# Reading a minibinder's interface with a DUF4440 protein

The target is a DUF4440 domain-containing protein from Lactobacillaceae.

Target sequence: MTVKINEERAVARVVHQQVQGMLEKNLELLDQVIAPNAKLVHITGTVQSKAEWLQQIRLGRMHYFSSHEVLFQVVVKGKQAQVVMRNELDARIYGFRNTWPLQSKVELVKGPHGWQIIASHASMY

Starting minibinder: MSLEKMTDKEIILYIYANFYFAYLSGDREKGLKWLEKAEKNMEEQLSEEDLKVFLEIRKALKEKYGDAKLTKEEAEEAKRKFIEEFLKKLNQ

In silico complex, binder last:
Amino acid sequence: MTVKINEERAVARVVHQQVQGMLEKNLELLDQVIAPNAKLVHITGTVQSKAEWLQQIRLGRMHYFSSHEVLFQVVVKGKQAQVVMRNELDARIYGFRNTWPLQSKVELVKGPHGWQIIASHASMY
Amino acid sequence: MSLEKMTDKEIILYIYANFYFAYLSGDREKGLKWLEKAEKNMEEQLSEEDLKVFLEIRKALKEKYGDAKLTKEEAEEAKRKFIEEFLKKLNQ
Repeated sequence: MTVKINEERAVARVVHQQVQGMLEKNLELLDQVIAPNAKLVHITGTVQSKAEWLQQIRLGRMHYFSSHEVLFQVVVKGKQAQVVMRNELDARIYGFRNTWPLQSKVELVKGPHGWQIIASHASMY
Repeated sequence: MSLEKMTDKEIILYIYANFYFAYLSGDREKGLKWLEKAEKNMEEQLSEEDLKVFLEIRKALKEKYGDAKLTKEEAEEAKRKFIEEFLKKLNQ
């Protein structure tokens, strides 16, 4: 019980650090919490590598101003975890500023250096 | 298709279709508020050229789907089909 609760907190911290990194344009933090071979699925259905995803943020093509969290659910099973979160993101995406009601299904694995994101799938709710 | 390779018009198509099919398949009242907000922001922010494309997309979606009520699964399939068909028009 205590170990599972600690792992749930650790997973939640990593996913919240992803959101923090997006808001702060903190590429170092984002690099830390996302696994090297991660795949990030955009609402368009396009699959981005970690490098492609970070590049969109680096270039300002995706710029996040604020996030309002409306749902956050964590499930941990051994060395694997899933987060389902819903956020209302105030962001400018490819020049278009809007509030984006996004659901993210995030998958994580625990490696030697802690939990990292290996997949994220964005959709609108 | 990679976001890095998409034109502005293709990005508008993907964005607006996502709002529209979320409206058709989710909470109707909340979905309409989000859709209308996106429409107003598009009208205010898009160039004249891109606005024409947005209006064509909206017209096509309204003609084909109107205010239909779809399951999430139906909406995902319909969204993919609509985007594929409209992309062919944009690339000709």

Every structure and outcome here comes from computation, not from experiment.

## Around the target's F96 and M124

What does the swap M42Q, in the binder's helix 2, do to the starting design?

Prediction: The modelled interaction gets weaker, so the starting design remains the incumbent, the best design so far. Methionine rests against the target's F96, whereas glutamine only grazes F96 and N98. The binder's I11, I12 and L46 pick up contact with F96, but its N41 and Q45 lose theirs, and Q45 also stops packing against the target's R97. A polar amide is probably a poorer partner for the aromatic ring than a flexible, nonpolar methionine.

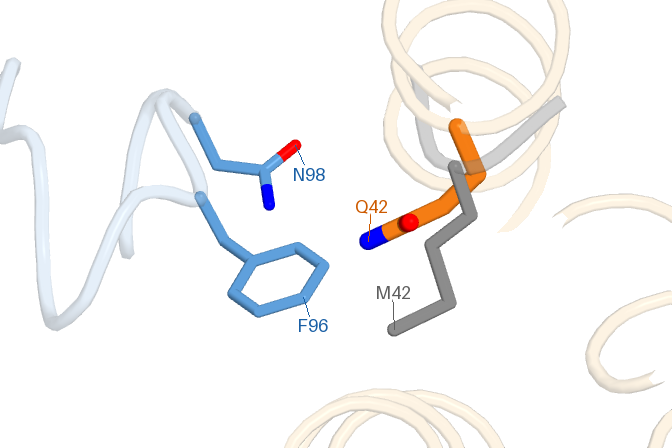
M42Q beside the target's F96 and N98, with the old side chain in gray, the new one in orange and target residues in blue. Dashes in these pictures mark polar contacts in a single prediction; a bond that most other predictions lack is treated as absent in the text.

How does the candidate with A22Q, in helix 1, compare?

Prediction: It performs about the same as the incumbent in silico and is not kept. Alanine only brushes the target's M124. Glutamine lies against M124 and Y125 and forms a hydrogen bond to the Y125 backbone. The added contacts may merely offset the cost of immobilizing a longer side chain and taking it out of water.

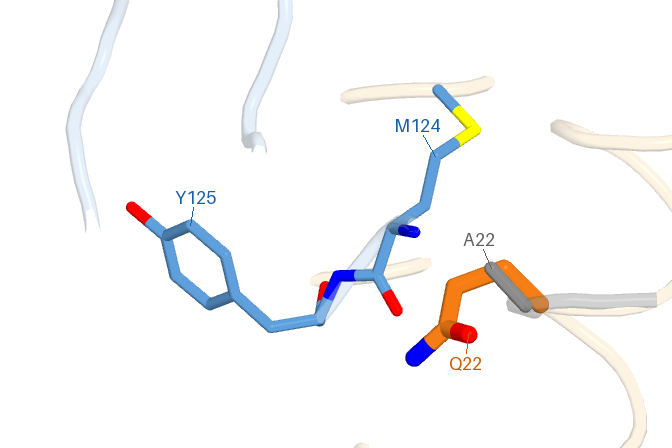
A22Q with the target's M124 and Y125.

What happens with K72H, in helix 4?

Prediction: The calculation has no real preference, and the incumbent stays. Lysine just skims the target's M124, and histidine makes no lasting contact. Elsewhere, the binder's L3 meets the target's T44, while its E4 loses a hydrogen bond to the target's Q56. Position 72 seems too peripheral for this swap to matter.

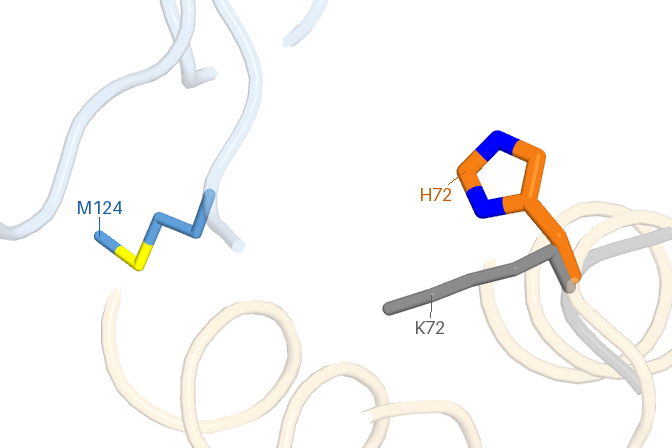
K72H with the target's M124.

## The N-terminal loop and helices 1 and 2

E4R reverses a charge in the binder's N-terminal loop. What follows?

Prediction: The modelled interaction is essentially unchanged, so E4 is retained. Glutamate hydrogen-bonds to the target's Q56, while arginine finds no stable partner. The loop rearranges: the binder's M1 settles against the target's E52, and its L3 moves from the target's H42 and Y94 to Q56. This suggests that the loop has several comparable resting places and that the E4 bond is dispensable.

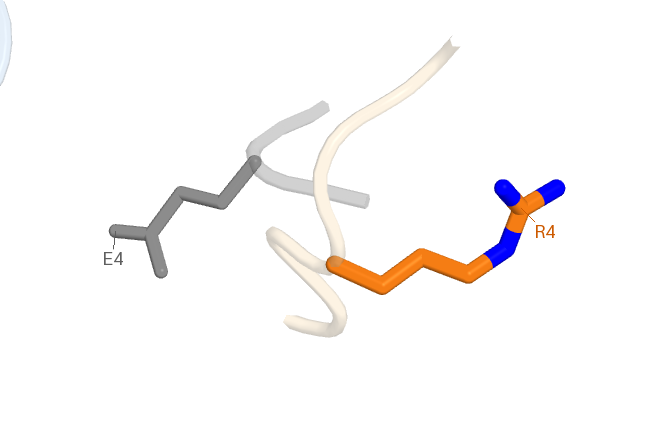
E4R, with the old binder laid onto the new pose and no target residue near enough to draw.

What is the effect of K37G, in helix 2?

Prediction: This candidate is disfavored by the calculation. Lysine donates a hydrogen bond to the target's T99, whereas glycine, with no side chain, has only a faint contact with the target's N98. Losing the reach to T99 is a plausible cause, and glycine's flexibility may also loosen the helix.

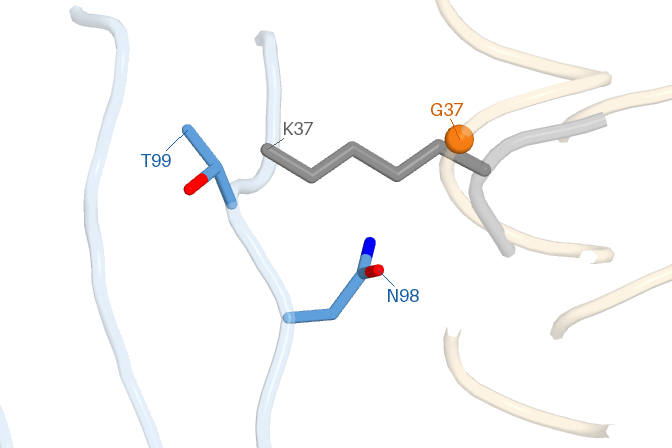
K37G with the target's N98 and T99.

Back in helix 1, how does A22R fare?

Prediction: By the model it is about as likely to bind as the incumbent, and alanine stays. In place of alanine's light touch on the target's M124, arginine stretches along the target's P101 and Y125 and hydrogen-bonds to the Y125 backbone. The binder's W34 also gains contact with the target's W100. As with glutamine here, a richer set of contacts brings no clear predicted benefit.

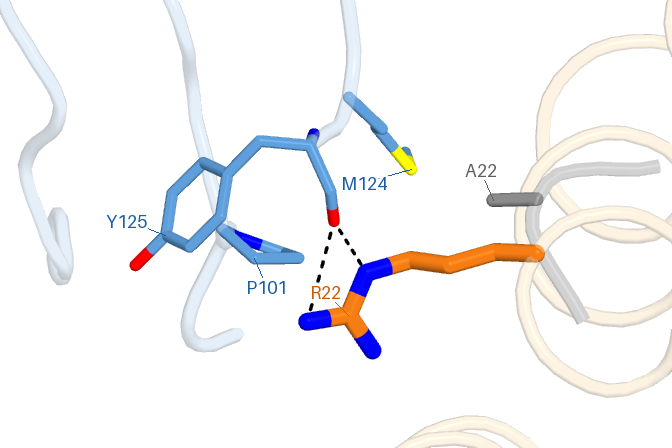
A22R with the target's P101, M124 and Y125.

## Helix 2 along the target's F96 to P101 strand

What does Q45D, in helix 2, do?

Prediction: The candidate is expected to be a far weaker binder. Glutamine packs against the target's F96 and R97 and hydrogen-bonds to the R97 backbone, while aspartate holds no lasting contact. The binder's N41 also loses F96, although its I11 gains that contact and its A22 meets the target's M124. Aspartate is shorter and its charged side chain cannot donate a hydrogen bond, which probably leaves it unable to engage the strand. The positive charge of R97 evidently does not rescue it.

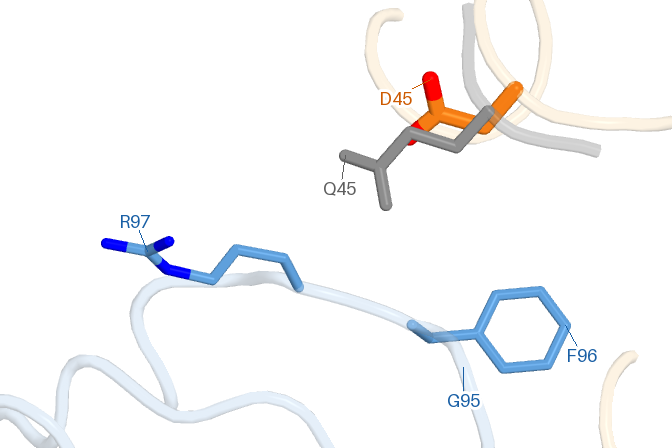
Q45D with the target's G95, F96 and R97.

How does the design respond to W34I, earlier in the same helix?

Prediction: It underperforms in silico by a wide margin. Tryptophan spreads over the target's E88, T99 and P101, whereas isoleucine makes no persistent contact with the target. In the loop, the binder's L3 gains the target's T46, and E4 loses its bond to Q56. Hydrophobic character alone appears insufficient at position 34.

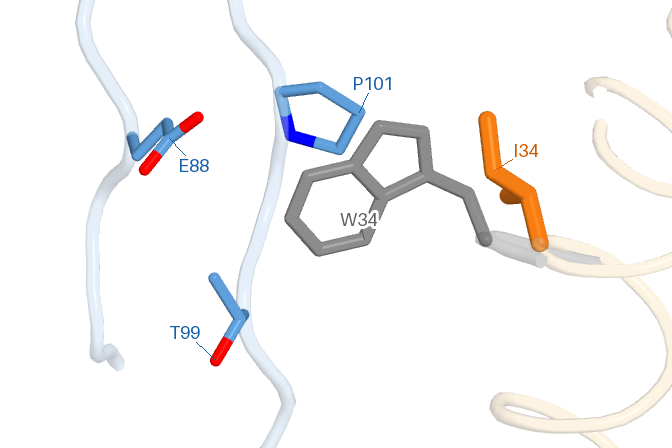
W34I with the target's E88, T99 and P101.

And what about W34N at that position?

Prediction: The calculation favors this candidate, which becomes the incumbent. Asparagine gives up the target's E88 and T99 but stays against P101, and the binder's A22 now sits on the target's M124. The large ring is therefore not required. Tryptophan and asparagine both reach P101 and the β-branched isoleucine does not, so that contact may be what matters. The smaller asparagine might also let helix 1 seat more closely, though the contacts do not fully explain its advantage.

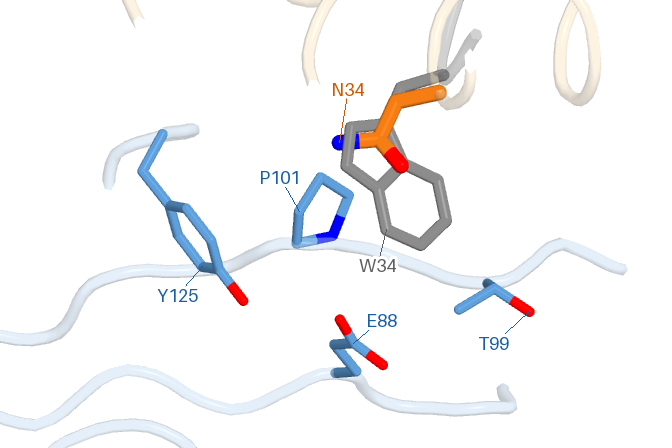
W34N with the target's E88, T99, P101 and Y125.

## The face of helix 1

With W34N carried forward, what does Y14R in helix 1 change?

Prediction: By the model, this candidate is less likely to bind. Tyrosine leans on T44 in a target loop, and arginine keeps that contact while adding a hydrogen bond to the T44 backbone. The binder's N18 gains a bond to the backbone of the target's I43 but stops packing against that residue. A flat, rigid ring may cover this loop better than a flexible, charged chain, despite the new bonds.

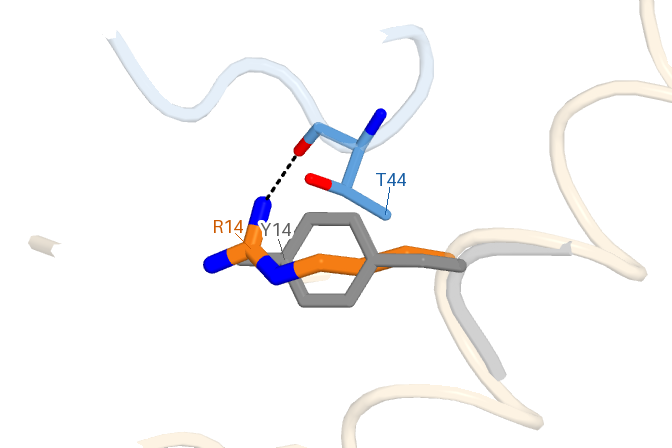
Y14R with the target's T44.

One helical turn along, how does N18Y compare?

Prediction: The modelled interaction gets much weaker. Asparagine fits against the target's I43 and M124. Tyrosine retains both and adds the target's W100, while the binder's F19 gains the target's N98. These contacts do not explain the drop. One possibility is that the bulky ring crowds a space suited to a small polar residue.

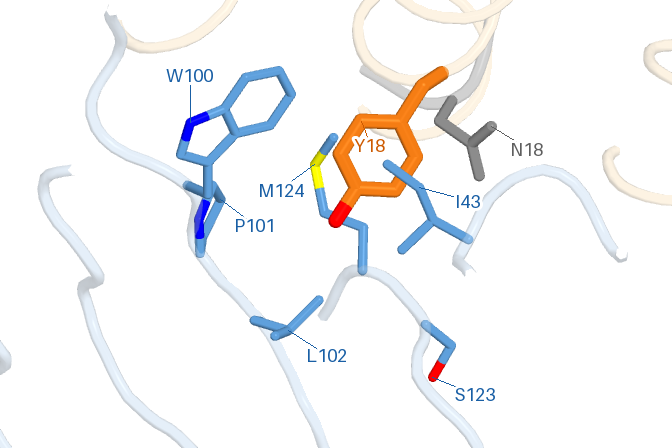
N18Y with the target's I43, W100, P101, L102, S123 and M124.

What comes of F19I, at the neighboring position?

Prediction: It underperforms the incumbent in silico. Phenylalanine spans the target's W100, P101 and M124, but isoleucine reaches only M124. The binder's I15 also loses the target's F96. Aromatic rings pair well with tryptophan and proline, and a shorter, branched side chain apparently cannot cover the same patch.

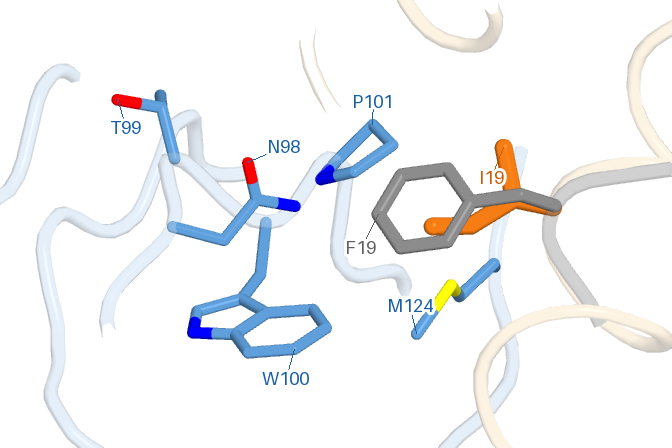
F19I with the target's N98, T99, W100, P101 and M124.

What if the swap is F19A instead?

Prediction: This candidate is heavily disfavored by the calculation. The model cannot place the binder reliably, so its contacts cannot be interpreted. Alanine offers only a methyl group where the ring covered the target's W100, P101 and M124. The decline from phenylalanine to isoleucine to alanine suggests that filling this patch anchors the complex.

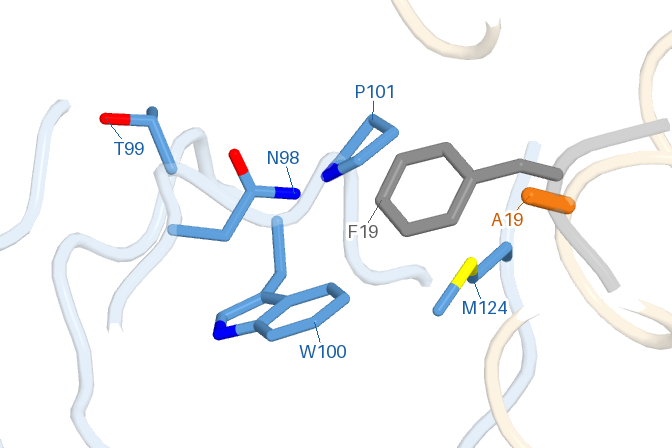
F19A with the target's N98, T99, W100, P101 and M124.

How does I11L, toward the start of helix 1, turn out?

Prediction: It is expected to be a stronger binder, making W34N+I11L the incumbent. Both isoleucine and leucine rest on Y94 in a target loop. Elsewhere, the binder's N18 gains a hydrogen bond to the backbone of the target's I43, this time keeping its packing, and E4 loses its bond to Q56. Leucine branches farther from the backbone and generally suits helices better, so it may help helix 1 settle into place.

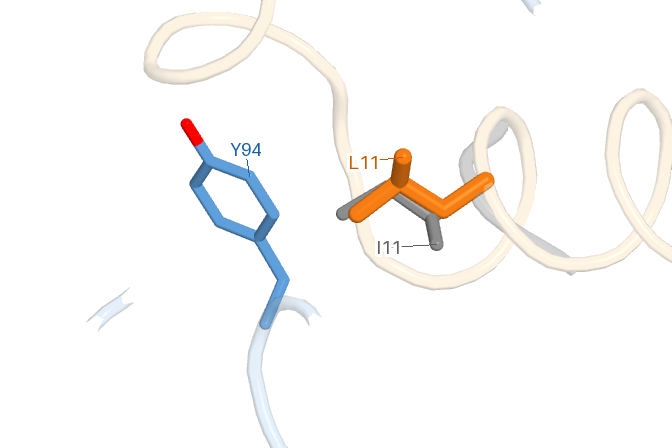
I11L with the target's Y94.

## Helix 2 at the target's F96 and T99

What does M42Q do when made on top of W34N+I11L?

Prediction: The modelled interaction weakens here too, and methionine stays. Firm packing against the target's F96 again dwindles to a glancing touch. The binder's L11 leaves the target's Y94 for F96, joined there by the binder's I12. Its N18 loses the bond to I43, and its K37 no longer packs against T99. The same outcome in both backgrounds supports the inference that F96 prefers a nonpolar partner at position 42.

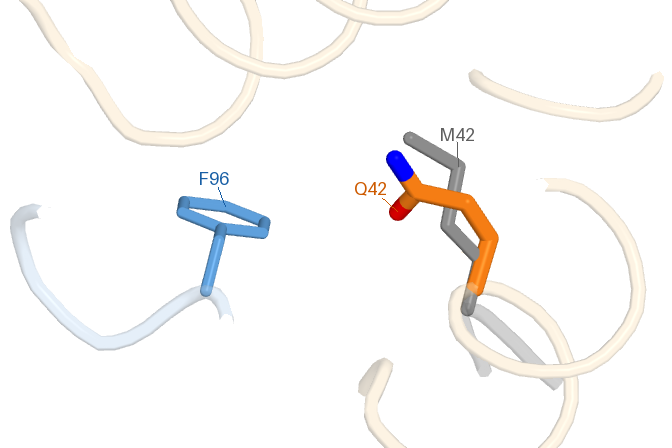
M42Q with the target's F96.

How does K37R, in the same helix, compare with the incumbent?

Prediction: The two come out about level in silico, so lysine is retained. In this background lysine both lies against the target's T99 and hydrogen-bonds to it, while arginine keeps only the packing. Read alongside K37G, this suggests that a long, helix-friendly side chain reaching T99 matters more than the bond itself.

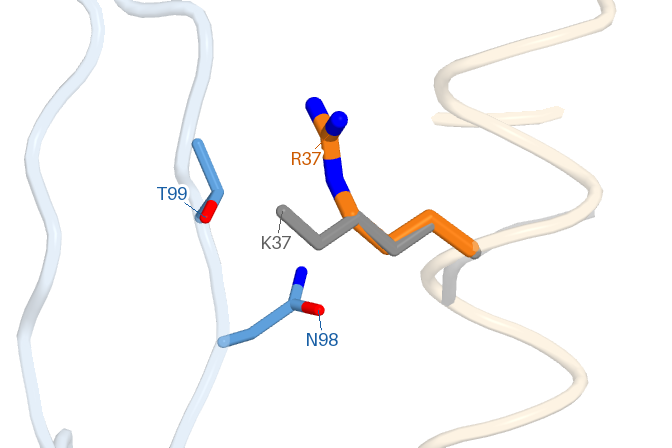
K37R with the target's N98 and T99.

## The interface as a whole

The best design overall is W34N+I11L. It is expected to be a far stronger binder than the starting design, and its interface is modelled with confidence.

Final sequence: MSLEKMTDKELILYIYANFYFAYLSGDREKGLKNLEKAEKNMEEQLSEEDLKVFLEIRKALKEKYGDAKLTKEEAEEAKRKFIEEFLKKLNQ

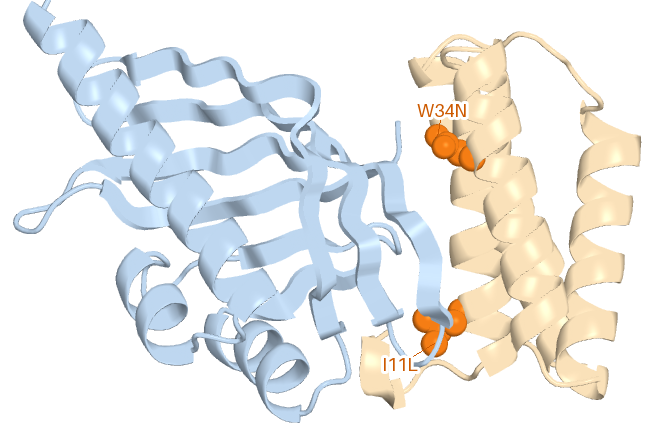
The whole final complex, with the target in pale blue, the binder in pale orange and the side chains that differ from the start as orange spheres.

Against this target, the predictions favor an interface carried by two binder helices. On helix 1, they favor an aromatic F19 over the target's W100, P101 and M124, a compact polar N18 at its I43, the ring of Y14 on its T44, and leucine rather than isoleucine at position 11 against its Y94. On helix 2, they favor a nonpolar M42 on the target's F96, the amide of Q45 at its R97 backbone, a long lysine or arginine at position 37 beside its T99, and asparagine at position 34 against its P101.

The swaps tried at binder positions 4, 22 and 72 make little predicted difference, even when they add contacts. The calculation most strongly disfavors alanine at 19, tyrosine at 18, isoleucine at 34 and aspartate at 45. It also argues against isoleucine at 19, arginine at 14, glycine at 37 and glutamine at 42.